Engineer: The starting design is a nanobody against a glutaredoxin family protein from Trinickia.

Target: MDASRAPRLTLYGRAWCHLCDDMRAELEPLLAEFGAQVTLVDVDTDPVLEALYNELVPVLVCEGVELCHYRLDAARVRAALAIRAARI

Starting design: QVQLQESGGGLVQAGGSLRLSCAGSGRSLSDYIMAWFRQAPGKEREFVSSISVNGGRTVYRDSVKGRFTIARDNAANAVYLQMNSLKPEDTAVYYCAAYHASEKRSYWGQGTQVTVSS

Backbone model:
Amino acid sequence: MDASRAPRLTLYGRAWCHLCDDMRAELEPLLAEFGAQVTLVDVDTDPVLEALYNELVPVLVCEGVELCHYRLDAARVRAALAIRAARI
Amino acid sequence: QVQLQESGGGLVQAGGSLRLSCAGSGRSLSDYIMAWFRQAPGKEREFVSSISVNGGRTVYRDSVKGRFTIARDNAANAVYLQMNSLKPEDTAVYYCAAYHASEKRSYWGQGTQVTVSS
């Protein structure tokens, strides 16, 4: 599988955030299973991000679509990753 | 690099309506989180409204909820702010902003003046 075609996830979070750490940890085995990568973004680094996600972190997004926030929804994440992995 | 141009501001009486537009150029806005901010003279810039990339999540400042509506039109490469039931305290310069996760930065327009007379 070409790494440039791997599913692209973004995890919006912040420092000193227990739920963010938990979601990252729960996400790791799913990333490994599908050969996927996640970009970590701190919402406190930009006022536009803070305005959208401040009270929702952590927020997990795949290609512009929010999959879950606060707690990992493993079923939704797996479904999203499986769909992207089926593409050539 | 995306460039943003606001339009639609002006003078309106209290209770009136205005529709602000934010046109994008240089890049498609379809991959950007979009937001409106405003700044009145002598005050700090404050958040007004935001909309996620796919439009599935919108957020509003409490004082504008029910009066303002943010919408995106990716085909027109634009974002709008419909402002109804305007009050004198809505008087400000309104700025459009766009954030891109891969670039990890935001871009800002020059602003459009909204003045609400009592």

How does it sit?

Analyst: The structures, and every verdict on binding, come from computation rather than measurement. Numbering runs sequentially along each chain. The binder's I33, A35, F37, F47, S50, V59 and Y99 cover a largely hydrophobic helical patch of the target: P47, V48, L49, A51 and L52. In CDR2, the binder's R57 forms a salt bridge with the target's E66. In CDR3, K104 hydrogen-bonds to the target's L40 backbone and S106 to its D46.

Engineer: Is the variant with V53→E and N54→D, in CDR2, predicted to bind weaker than this baseline, or stronger?

Analyst: Stronger, most likely, and it becomes the baseline. E53 rests on the target's G64 as valine did, while D54 only grazes G64, V65 and E66. These contacts don't explain the predicted gain, and neither edit can be credited alone.

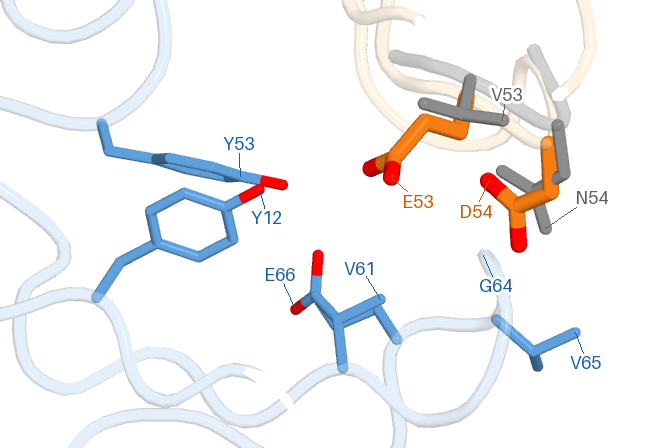
V53→E and N54→D near the target's G64, V65 and E66, with old side chains gray, new ones orange and target residues blue. Here and below, any dashes link polar atoms that lie close in one sampled model; the text counts only contacts that most of the models share.

Engineer: Is the binder improved by V59→L, K104→R and R105→Y?

Analyst: It appears not; predicted binding worsens sharply, and no reliable pose emerges. V59 lay against the target's L52, K104 bonded to its L40 backbone, and R105 only brushed D46. Any of the edits could be responsible.

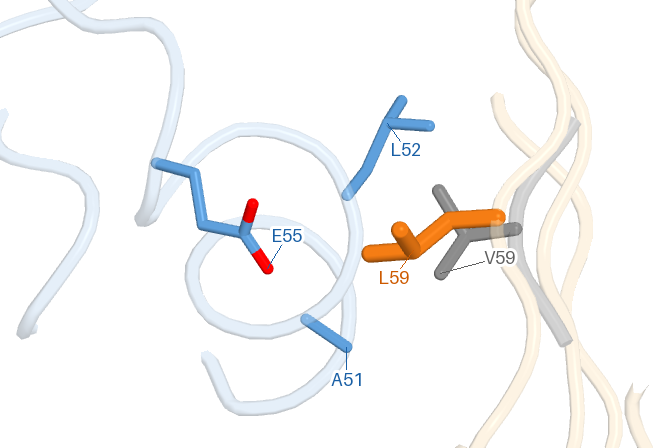
V59→L beside the target's A51, L52 and E55.

Engineer: Should E53→G, V59→I and A97→I be considered a gain in predicted binding?

Analyst: No, that variant is predicted to lose a great deal. G53 makes a backbone hydrogen bond with the target's G64, and I59 shifts from L52 to L56. I97, in CDR3, presses on the target's V48, while the binder's I33, A35 and Y99 lose it. The added bulk may crowd them out.

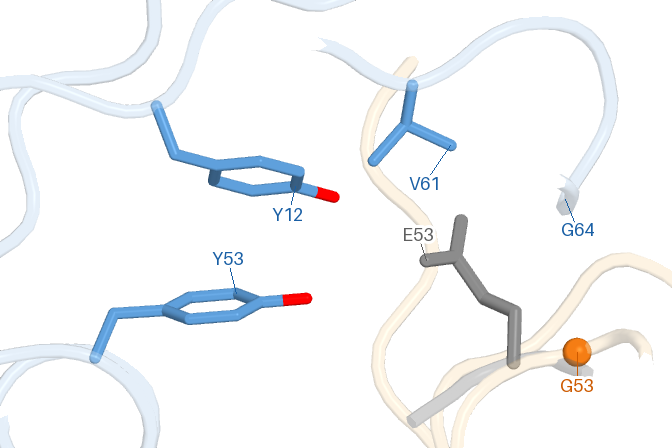
E53→G near the target's Y12, Y53 and G64.

Engineer: Is the S106→M variant expected to bind weaker or stronger?

Analyst: Much weaker, the prediction says, with no dependable pose. The serine hydrogen-bonded to the target's D46. Methionine is larger and has no hydroxyl to offer a carboxylate, so a small polar residue seems to suit this spot.

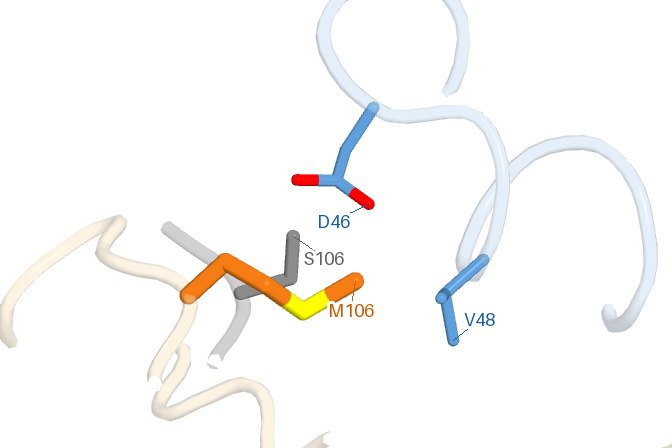
S106→M beside the target's D46 and V48.

Engineer: Does I33→Y, in CDR1, improve the binder?

Analyst: It appears not; modelled binding falls steeply and the placement becomes uncertain. Isoleucine nestled among the target's V48, L52 and Y53, where a broad aromatic ring probably fits poorly.

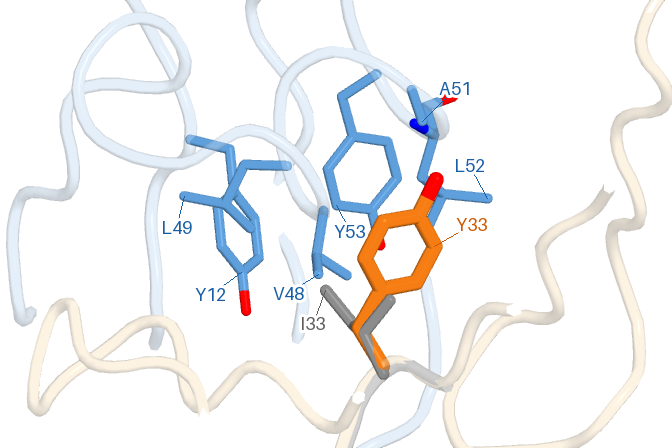
I33→Y laid onto the baseline pose, near the target's V48, L52 and Y53.

Engineer: Is Y99→D, in CDR3, modelled as a gain-of-binding edit?

Analyst: No, the prediction is a large loss, without a convincing pose. The ring covered the target's D46, V48 and L49. Aspartate would remove that cover and put one negative charge near another.

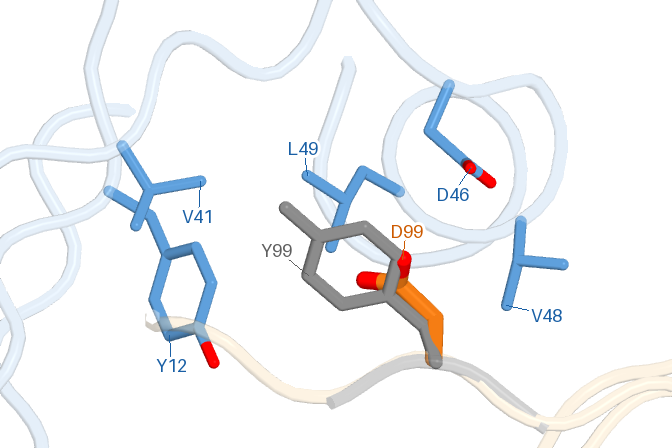
Y99→D laid onto the baseline pose, near the target's D46, V48 and L49.

Engineer: Is predicted binding weaker or stronger with S50→D, Y99→A and A101→V?

Analyst: Far weaker, most likely; the modelled complex has no trustworthy arrangement. S50 touched the target's L52, an unwelcoming neighbour for a charge, and A101 skimmed the strands around T10. Losing the ring at 99 again is a plausible cause, but it isn't isolated here.

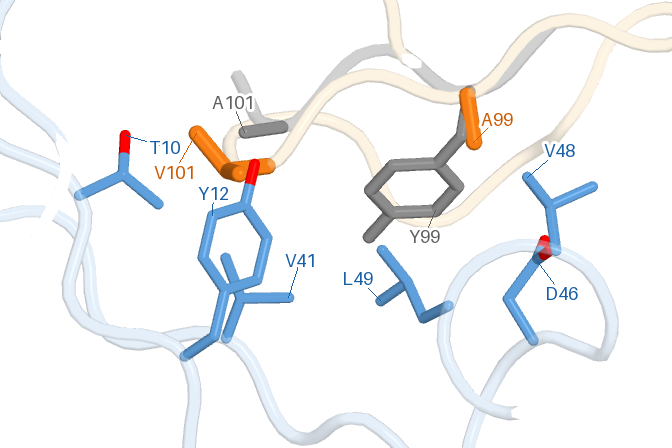
Y99→A and A101→V laid onto the baseline pose, near the target's T10, Y12, D46 and V48.

Engineer: Is the binder improved by I33→L with A35→P?

Analyst: It appears not; computed binding worsens greatly. P35 still meets the target's V48, but L33 trades V48 and Y53 for L49. The binder's E53 and D54 gain hydrogen bonds, yet K104 and S106 lose theirs, and F37 leaves the target's P47. The whole binder seems to shift.

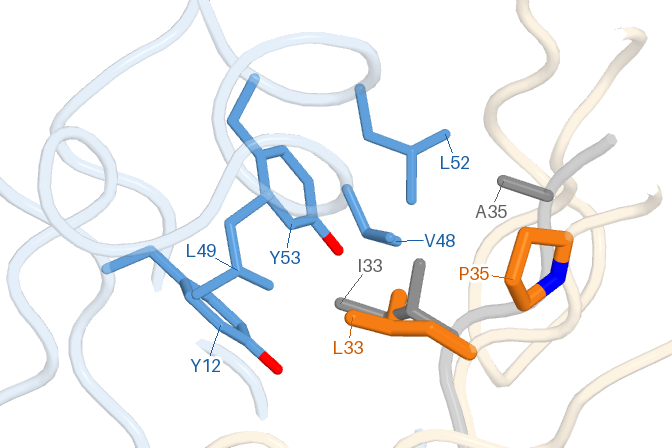
I33→L and A35→P near the target's V48, L49 and L52.

Engineer: Does I33→L alone count as a gain?

Analyst: No, it loses predicted binding, though less severely, which suggests proline added to the previous loss. Leucine keeps the target's L52 and Y53 and reaches Y12, but gives up V48. The two side chains are the same size, so isoleucine's branching probably matters.

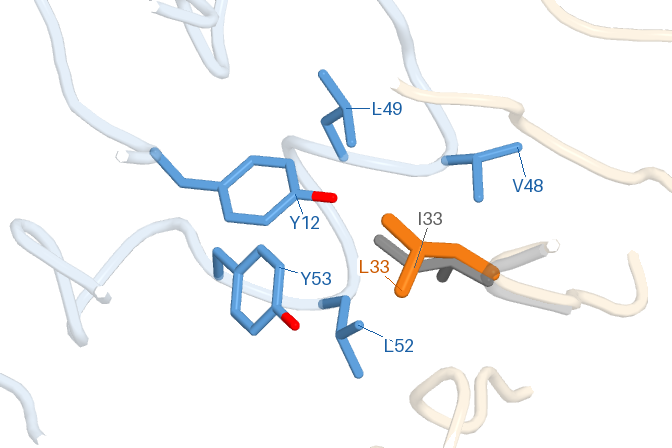
I33→L among the target's Y12, V48, L52 and Y53.

Engineer: Is the Y99→F variant predicted to bind weaker than the baseline, or stronger?

Analyst: Probably neither; roughly equal, so the baseline stays. Phenylalanine keeps the target's D46, V48 and L49 and adds V41. The ring seems to do the work, and the hydroxyl looks dispensable.

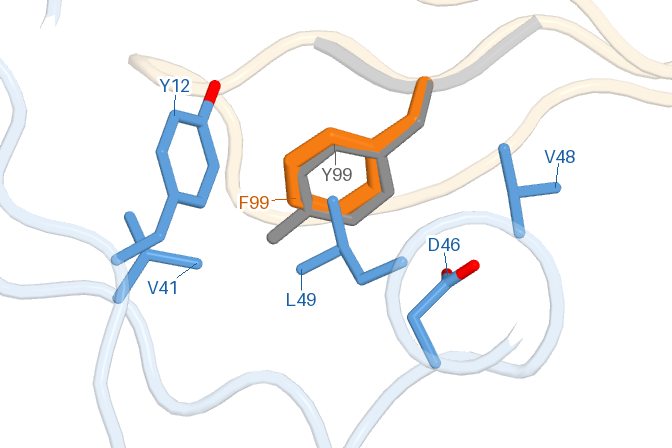
Y99→F beside the target's V41, D46, V48 and L49.

Engineer: Is the binder improved by R57→E?

Analyst: It appears not; predicted binding drops heavily, leaving no credible pose. Arginine lay along the target's L52 and L56 and paired with E66. Glutamate presumably turns that attraction into repulsion.

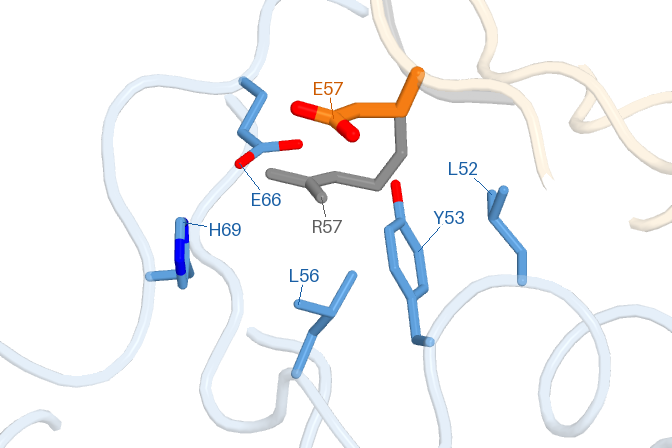
R57→E laid onto the baseline pose, near the target's L52, L56 and E66.

Engineer: Should I33→M with R57→Q be considered a gain?

Analyst: No, a large loss is expected, again with the pose unresolved. Methionine lacks the branched shape that sat against the target's V48, and neutral glutamine cannot form a salt bridge with E66. Either could account for it.

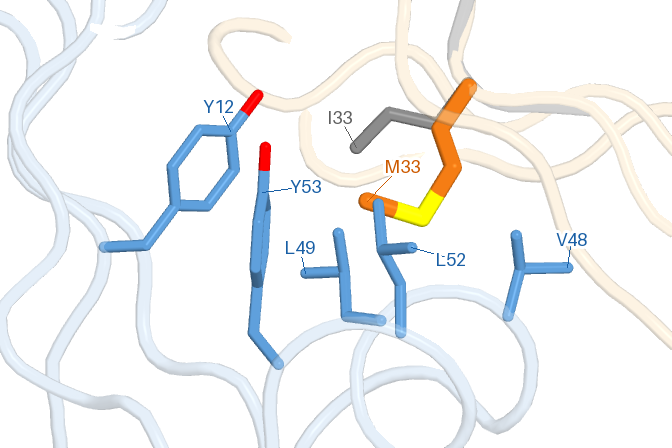
I33→M laid onto the baseline pose, near the target's V48, L52 and Y53.

Engineer: Would S50→V, in CDR2, make computed binding weaker or stronger?

Analyst: Stronger, the prediction says, and this step sets a new baseline. Serine touched the target's L52; valine covers both A51 and L52. Replacing a hydroxyl with hydrophobic bulk probably suits this nonpolar helix face. Elsewhere, the binder's K104 gains the target's V41, while I33 loses Y53.

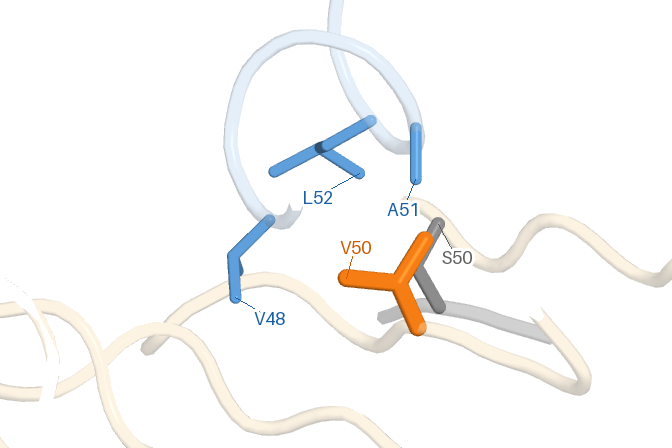
S50→V beside the target's V48, A51 and L52.

Engineer: With V50 in place, is the binder improved by Y99→F?

Analyst: It appears not; predicted binding is about the same, so the edit isn't kept. As before, the ring holds the target's D46, V48 and L49, and picks up V41 without evident benefit.

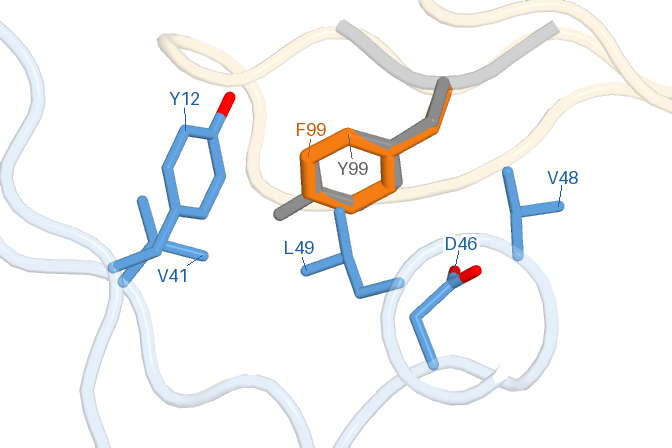
Y99→F near the target's V41, D46, V48 and L49.

Engineer: Is R57→Q with R105→G expected to be a gain-of-binding variant?

Analyst: No, it is predicted to lose a lot. Q57 hardly reaches the target's L52, L56 and E66, and the salt bridge is gone. Position 105 stays marginal, but neighbouring K104 lets go of the target's L40 and V41. Every variant lacking R57 has fared badly, though glycine may also loosen CDR3 here.

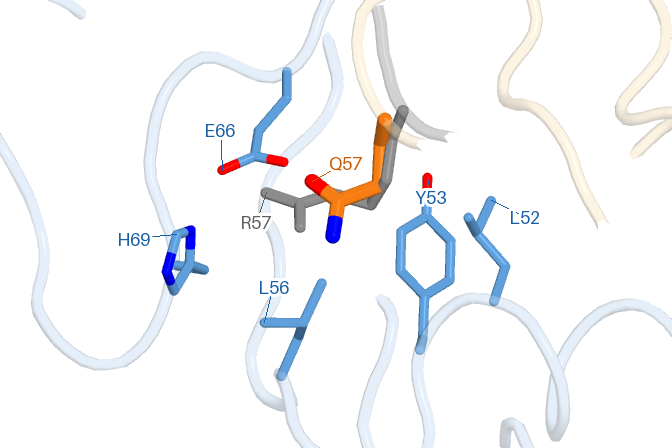
R57→Q near the target's L52, L56 and E66.

Engineer: Is the variant with A35→G, E53→L and A101→D predicted to bind weaker or stronger?

Analyst: Weaker, most likely. D101 goes from alanine's packing on the target's T10 to hydrogen bonds with T10 and Y12. L53 stays on G64, and the binder's S52 gains the target's L52. However, G35 loses V48 and K104 loses its bond to L40, which may outweigh those additions.

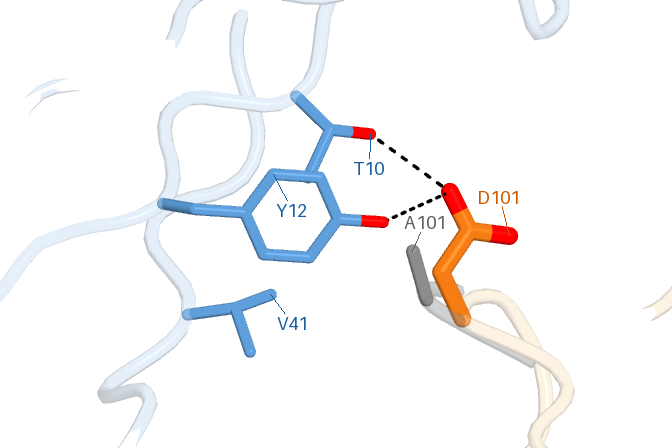
A101→D beside the target's T10, Y12 and V41.

Engineer: Is the binder improved by E53→Q, Y99→F and H100→S?

Analyst: It appears so in the predictions, and all three are carried forward. Q53 stays on the target's G64, F99 adds V41, and position 100 makes no lasting contact before or after. The binder's I33 gains the target's Y12 and Y53, and S52 meets L52 as R57 leaves it. Since Y99→F alone was neutral, the gain probably involves the other edits, perhaps through loop shape.

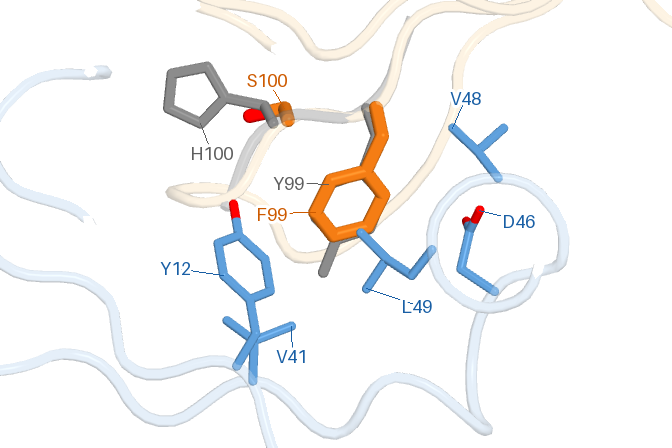
Y99→F and H100→S near the target's Y12, V41, D46 and V48.

Engineer: Which design is best overall?

Analyst: That one, which differs from the start by S50→V, V53→Q, N54→D, Y99→F and H100→S. Its predicted binding is far better, and its interface is modelled with confidence.

Final design: QVQLQESGGGLVQAGGSLRLSCAGSGRSLSDYIMAWFRQAPGKEREFVSVISQDGGRTVYRDSVKGRFTIARDNAANAVYLQMNSLKPEDTAVYYCAAFSASEKRSYWGQGTQVTVSS

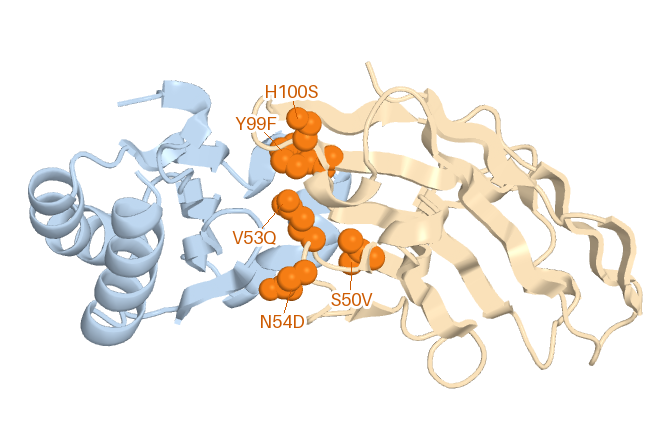
The final complex, with the target pale blue, the binder pale orange and side chains that differ from the start as orange spheres.

Engineer: What does this target want from a binder?

Analyst: The predictions favor closely fitted hydrophobic cover for the target's helix around V48, A51 and L52: isoleucine at binder position 33, valine at 50 and an aromatic ring at 99, supported by A35, F37, F47 and V59. Around that core, they favor R57 for the target's E66 and H69, a small hydrogen-bonding S106 for D46, and K104 for the L40 backbone. The binder's D54 ends up bonding to the backbone at G64 and E66, though its own contribution is never isolated.

They argue against reshaping I33, removing the ring at 99, losing the positive charge at 57 or putting bulk at 106. New hydrogen bonds did not rescue variants that disturbed the packing on the target's V48, so that packing is worth preserving first.